The target is a zinc finger DksA/TraR C4-type domain-containing protein.

Target sequence: MKAHQLDVFRKALTARAQEIDQLNKDSKDAADTVALDQSKVGRLSRMDAMQAQQMAQETARRRQQQLQKIKSALYRLEDGNYGYCFTCGDAIDIGRLNFDPASTRCIGCMDN

Starting minibinder sequence: SARLDMAEFFFQRRLERYGRKFRSGSLSAETVMEHLEEIDEQIDGALRRLERVGVPIEELREVYRKLQALMAEVRREVQ

In silico complex, binder last:
Amino acid sequence: MKAHQLDVFRKALTARAQEIDQLNKDSKDAADTVALDQSKVGRLSRMDAMQAQQMAQETARRRQQQLQKIKSALYRLEDGNYGYCFTCGDAIDIGRLNFDPASTRCIGCMDN
Amino acid sequence: SARLDMAEFFFQRRLERYGRKFRSGSLSAETVMEHLEEIDEQIDGALRRLERVGVPIEELREVYRKLQALMAEVRREVQ
């Protein structure tokens, strides 16, 4: 893979990580605004707020997992090991990498 | 270390791939040697980065030994 192609993927991965970092900051600000100011009026309102908090925590967990996947891809770019399948070691199709630069498996090895 | 294990895996696969490409006639000995030199530099860089983040030196030395033995085997094949 040529250096220009690798730079395109590096920029895409970096931009996506920055976007996720910003989404995490926005979600934290919203959660901080709502925290601890709950009255005892209406048990159902409290239960709805707790469920919303659980959904926000799950979203944050998914974003952290995605950030780790991006960081791992950036490490492989540094090492010269980017674009190889985690299962078989063969090259991942460029079209698949263009669609998802953090892809870890070729089509033949099934990616989840 | 998971990061060290993955780096070792990919370097091994790349070295094996160049051996196969030479045996099949897909790459000349000179081209394979150029790529082996590039891989050697990348191994050094990757292991230095892992050392800085705290991977124990004994794990790094063992991986280095394995990769250098494989590289020497490929070099002997293309001579």
């Amino acid at each position: 893979m040529k250096a220009h192609q690798l730079d395109v993927f590096r920029k895409a991965l970096t931009a996506r990580a920055q976007e996720i970092d910003q989404l995490n900051k926005d979600s934290k600000d919203a959660a901080d605004t709502v925290a601890l100011d709950q009255s005892k009026v209406g048990r159902l309102s409290r239960m709805d707020a707790m469920q919303a908090q659980q959904m926000a925590q799950e979203t944050a967990r998914r974003r952290q997992q995605q950030l780790q996947k991006i960081k791992s891809a950036l490490y492989r770019l540094e090492d010269g090991n980017y674009g190889y399948c985690f299962t078989c070691g063969d090259a991942i199709d460029i079209g698949r990498l263009n669609f998802d630069p953090a892809s870890t498996r070729c089509i033949g090895c099934m990616d989840n | 270390s998971a990061r060290l294990d993955m780096a070792e895996f990919f370097f091994q696969r790349r070295l094996e791939r160049y051996g196969r490409k030479f045996r099949s006639g897909s790459l000349s000995a000179e081209t394979v040697m150029e790529h082996l030199e590039e891989i050697d530099e990348q191994i050094d860089g990757a292991l230095r980065r892992l050392e800085r983040v705290g991977v124990p030196i004994e794990e790094l030395r063992e991986v280095y030994r394995k990769l250098q033995a494989l590289m020497a085997e490929v070099r002997r094949e293309v001579q």

All structures and changes in binding described here are computed predictions, and none has been checked by measurement.

## Design 1: R3G/F10V/A46I

In the binder's first helix, Arg3 lies against target Tyr75, and Phe10 against Arg76, Asn81 and Phe86. In its second, Ala46 meets target Asp79. Swapping all three is predicted to be deleterious. No reliable bound arrangement emerges, so lost packing from the two shortened side chains is only a possible cause.

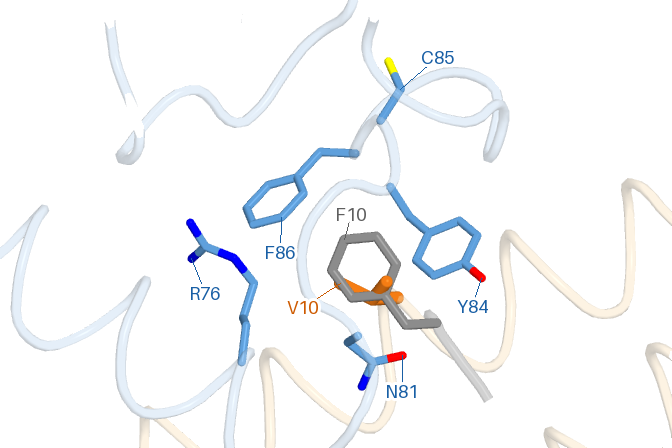
F10V is shown with the old side chain in gray, the new one in orange, and target Arg76, Asn81, Tyr84, Cys85 and Phe86 in blue. In every panel, a dashed line is a polar contact in that particular model; the description keeps to bonds found in a majority of the models.

## Design 2: F10M

Here only binder Phe10 changes, giving up its ring beside target Arg76, Asn81 and Phe86. The swap is predicted to be beneficial and is carried forward. Met10 keeps Asn81 and Phe86 and trades Arg76 for Tyr84, although binder Arg49 loses its salt bridge to target Asp79. A flexible hydrophobic chain may follow this loop better than a rigid ring.

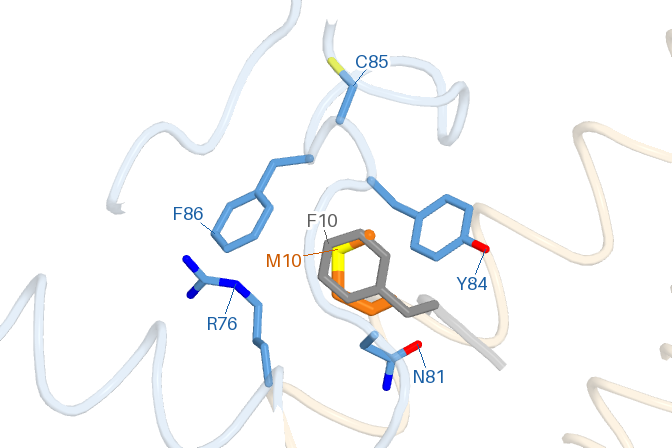
F10M is shown beside target Arg76, Asn81, Tyr84 and Phe86.

## Design 3: M10F/R17H/Q42E

Binder Met10 contacts target Asn81, Tyr84 and Phe86, while binder Arg17 lies over Gly89 and pairs with Asp90. Gln42, on the second helix, rests on target Gly80. Together the swaps are predicted to be strongly deleterious, and the binder's placement becomes uncertain. Restoring phenylalanine presumably undoes the previous gain, but the shares of the other swaps cannot be separated.

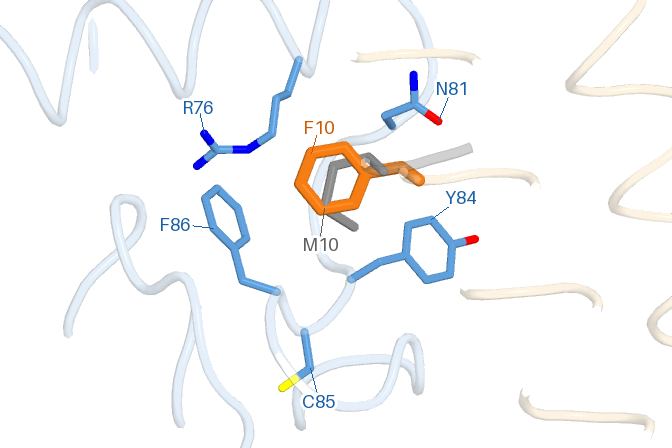
M10F appears with target Arg76, Asn81, Tyr84 and Phe86.

## Design 4: R3V/M6L/Q42D

In the best design so far, Arg3 touches target Tyr75 and forms salt bridges with Glu78 and Asp79. Binder Met6 grazes target Ser72, and binder Gln42 meets Gly80. This combination is predicted to be strongly deleterious, with no dependable complex to inspect. Removing a positive charge and adding a negative one near an acidic patch could be responsible.

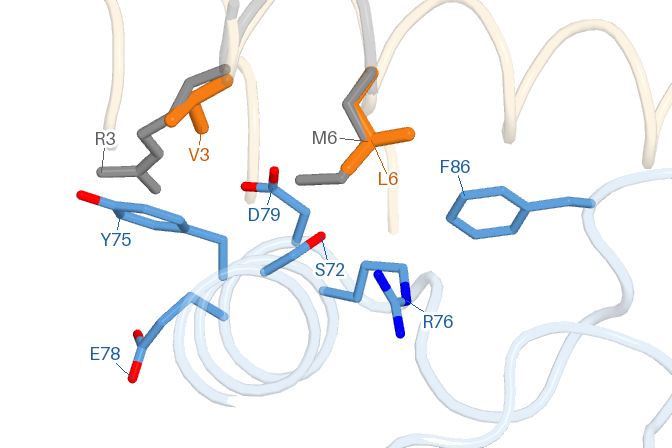
R3V and M6L are drawn near target Ser72, Tyr75, Glu78, Asp79 and Phe86.

## Design 5: R3E

This swap reverses the charge of binder Arg3, the partner of target Tyr75, Glu78 and Asp79. It is predicted to be deleterious. Glu3 still lies against Tyr75 and hydrogen-bonds to it, but the salt bridges from this position disappear. Binder Arg49 now contacts Glu78 and pairs with Asp79, apparently too little to offset placing an acid beside acids.

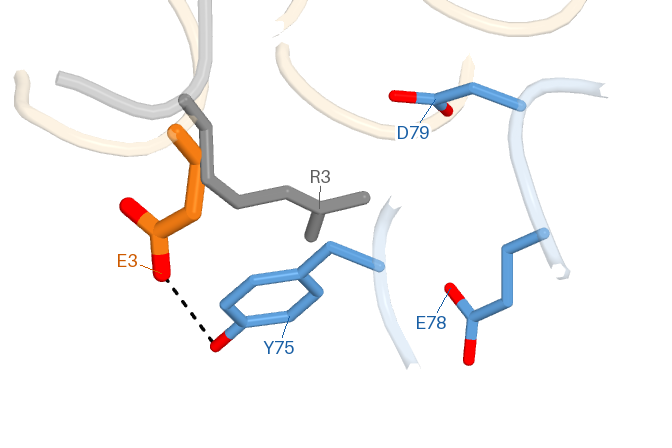
R3E is shown with target Tyr75, Glu78 and Asp79.

## Design 6: L50F

Leu50, on the binder's second helix, has no lasting contact with the target. Phenylalanine here is predicted to be neutral, and the F10M variant remains the best design so far. The ring reaches target Asp79, but an aromatic group probably gains little against a charged side chain.

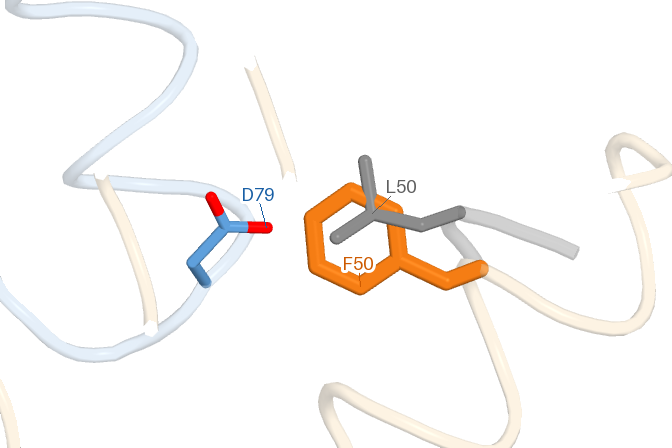
L50F is drawn next to target Asp79.

## Design 7: Q42M

Methionine replaces binder Gln42 where it rests on target Gly80. The effect is predicted to be deleterious. Met42 touches the same glycine, so the contacts do not explain the loss. Perhaps a polar amide suits this stretch of backbone better.

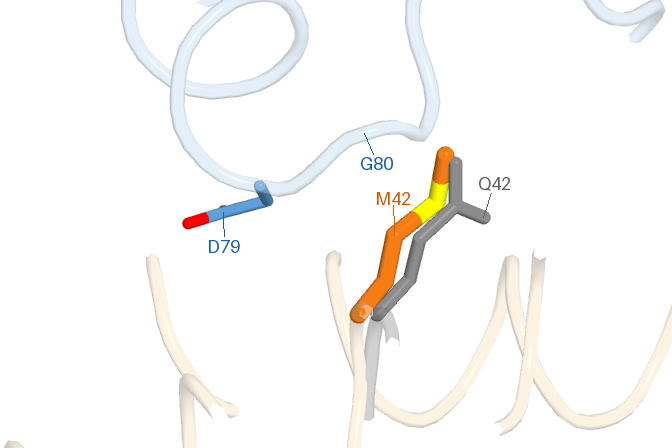
Q42M appears beside target Asp79 and Gly80.

## Design 8: F11H/R13H/R49K

Binder Phe11 leans on target Asn81. Binder Arg13 hydrogen-bonds to the target backbone at Phe86 and Thr87, and Arg49 does so at Glu78. Changing them together is predicted to be strongly deleterious, leaving no trustworthy binding geometry. Shorter side chains might fail to reach the backbone, though no single swap can be blamed.

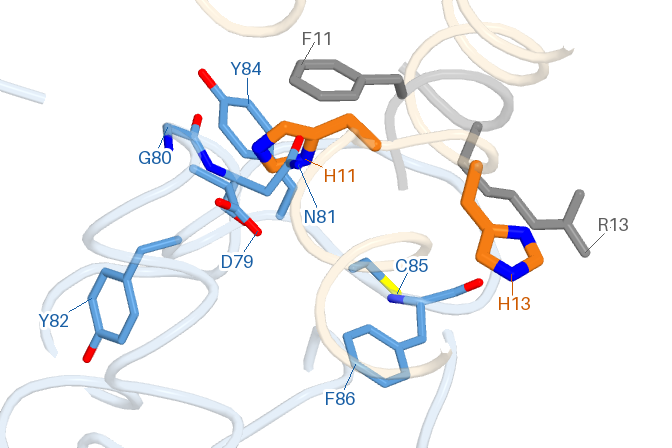
R13H and F11H are overlaid on the earlier design's pose near target Asp79, Asn81, Tyr84 and Phe86.

## Design 9: R14F

Arg14, on the binder's first helix, hydrogen-bonds to target Asn81 and the Gly80 backbone while lying against Tyr84. Swapping it for phenylalanine is predicted to be strongly deleterious. The binder can no longer be placed with confidence, plausibly because a phenyl ring offers packing but none of arginine's hydrogen bonds.

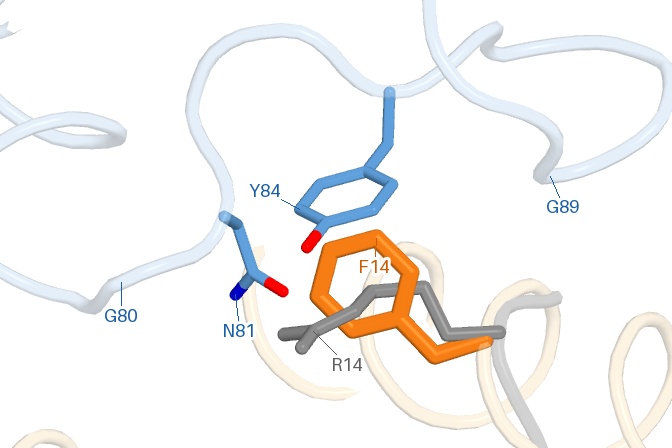
R14F is laid onto the earlier pose beside target Gly80, Asn81, Tyr84 and Gly89.

## Design 10: R13P/R14L/R49E

These binder arginines all hydrogen-bond to the target backbone: Arg13 at Phe86 and Thr87, Arg14 at Gly80, and Arg49 at Glu78. The triple swap is predicted to be strongly deleterious, and its contacts are unresolved. Beyond the loss of donors, proline may distort the helix and glutamate may repel the target's nearby acids.

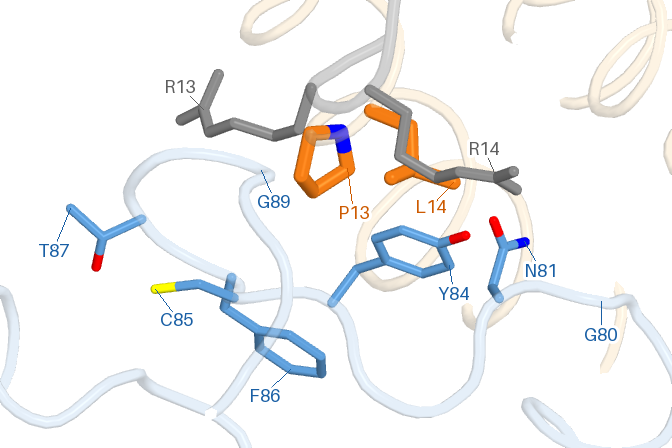
R14L and R13P are superimposed on the earlier pose with target Gly80, Asn81, Tyr84, Phe86 and Thr87.

## Design 11: Q42F

Binder Gln42, against target Gly80, becomes phenylalanine. This is predicted to be strongly deleterious, and no convincing complex results. Like methionine, phenylalanine lacks the amide, and its rigid bulk may also crowd the loop, which would explain the larger penalty.

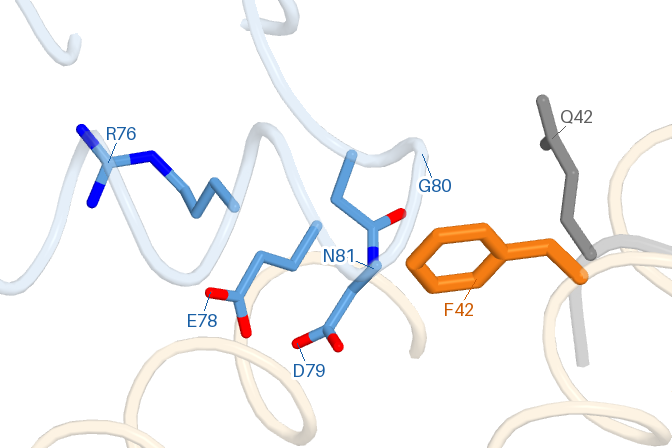
Q42F is placed on the earlier pose near target Glu78, Asp79, Gly80 and Asn81.

## Design 12: F11Y

This swap adds a hydroxyl to binder Phe11, whose ring contacts target Asn81. It is predicted to be beneficial, making F10M/F11Y the best design so far. Tyr11 preserves the packing and hydrogen-bonds to the backbone of target Asp79. That bond likely accounts for the gain, even though binder Arg3 loses its salt bridge to target Glu78.

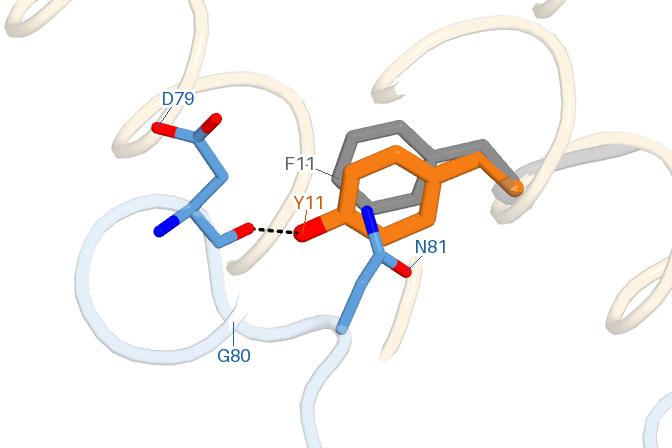
F11Y is shown with target Asp79, Gly80 and Asn81.

## Design 13: R14K

Binder Arg14 now hydrogen-bonds to target Tyr84 as well as Asn81 and the Gly80 backbone. Lysine in its place is predicted to be strongly deleterious, with no well-defined bound position. Positive charge alone seems insufficient: a terminal amine probably cannot span the partners that the broad, flat guanidinium group reaches.

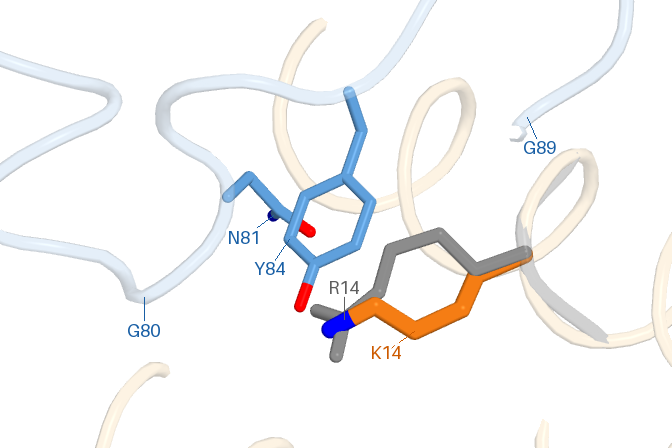
R14K is overlaid on the earlier pose with target Gly80, Asn81, Tyr84 and Gly89.

## Design 14: Q12M/R17H/L50F

Binder Gln12 makes no persistent target contact, Arg17 covers target Gly89 and forms a salt bridge with Asp90, and binder Leu50 just brushes Asp79. The set is predicted to be beneficial, and all three swaps are kept.

His17 gives up the salt bridge but hydrogen-bonds to the backbone of target Cys88 and lies against Cys88, Gly89 and Asp90. Binder Phe50 meets target Asp79, while Met12 stays out of the interface. Elsewhere on the binder, Arg3 regains target Glu78, Ala7 makes a backbone hydrogen bond with Asn81, Met10 reaches Cys85, and Ala46 leaves Asp79.

L50F alone was predicted to be neutral in an earlier background, so His17 is a plausible contributor, but no variant isolates it. Its presence in design 3 suggests that the loss there depended on the accompanying residues.

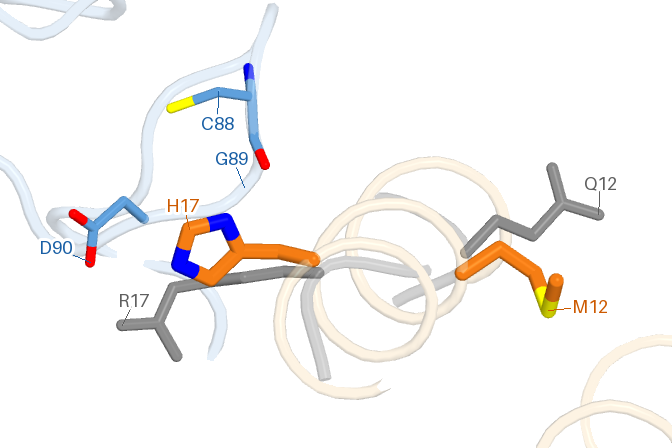
R17H and Q12M are drawn with target Cys88, Gly89 and Asp90.

## Design 15: R49H

Histidine replaces binder Arg49, which hydrogen-bonds to the backbone of target Glu78. The change is predicted to be neutral and is not kept. His49 holds no regular contact, and binder Arg13 loses its packing against target Thr87, Cys88 and Gly89. These interactions therefore appear to contribute little.

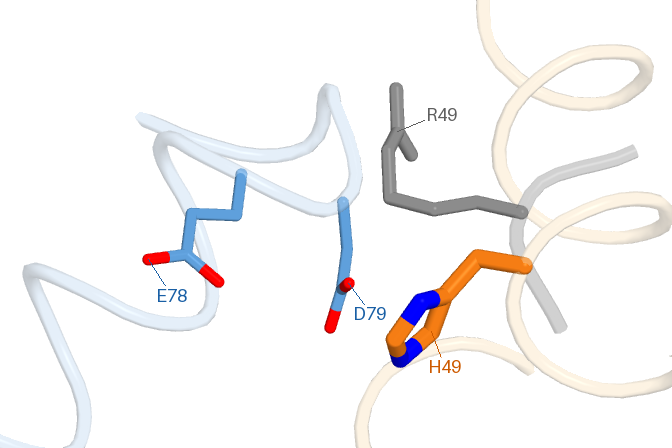
R49H appears near target Glu78 and Asp79.

## Design 16: R14P

Binder Arg14, engaged with target Gly80, Asn81, Tyr84 and Gly89, becomes proline. The swap is predicted to be strongly deleterious, leaving the binding mode undetermined. Proline may bend the helix, but loss of the guanidinium group is the explanation that also fits phenylalanine, leucine and lysine here.

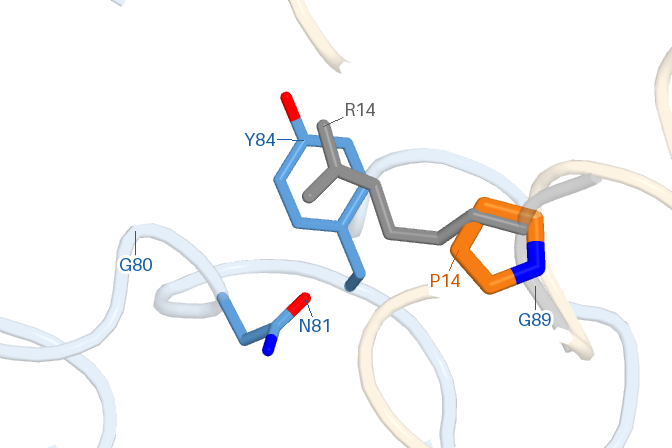
R14P is set onto the earlier pose beside target Gly80, Asn81, Tyr84 and Gly89.

## What this target wants

The best variant overall is design 14, which carries F10M/F11Y/Q12M/R17H/L50F and is predicted to bind far better than the start, with a confidently modelled interface.

Final sequence: SARLDMAEFMYMRRLEHYGRKFRSGSLSAETVMEHLEEIDEQIDGALRRFERVGVPIEELREVYRKLQALMAEVRREVQ

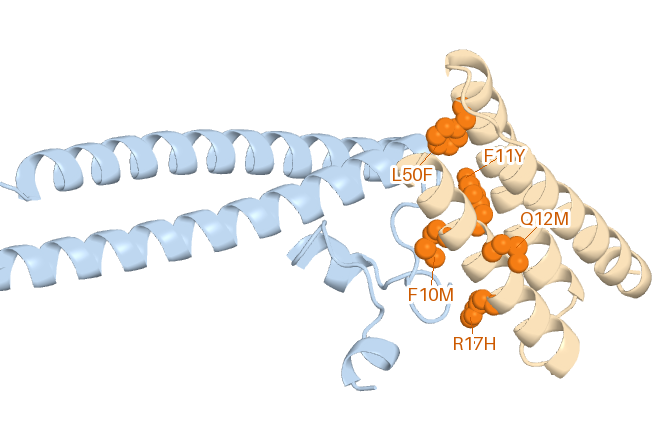
The whole final complex shows the target in pale blue and the binder in pale orange, with side chains that differ from the start as orange spheres.

The predictions favor a first helix that follows the target from Asp79 to Asp90 and hydrogen-bonds to its backbone. Binder Arg14 is the clearest requirement, tying together target Gly80, Asn81 and Tyr84. Nearby, the preferred binder residues are a flexible hydrophobic methionine at 10, a tyrosine at 11 that both packs and donates a hydrogen bond, and a positive side chain at 3 facing target Glu78 and Asp79. Binder Arg13 and His17 extend the backbone bonding to target Phe86 and Cys88, although neither was tested alone.

On the binder's second helix, the predictions favor polar, uncharged glutamine at 42 against target Gly80, while positions 49 and 50 tolerate the single swaps tried. They argue against replacing Arg14 even with lysine, putting an acid at 3, or putting a hydrophobic side chain, especially a bulky one, at 42. Acids at 42 and prolines in the first helix also look unfavorable, though their effects are mixed with other losses.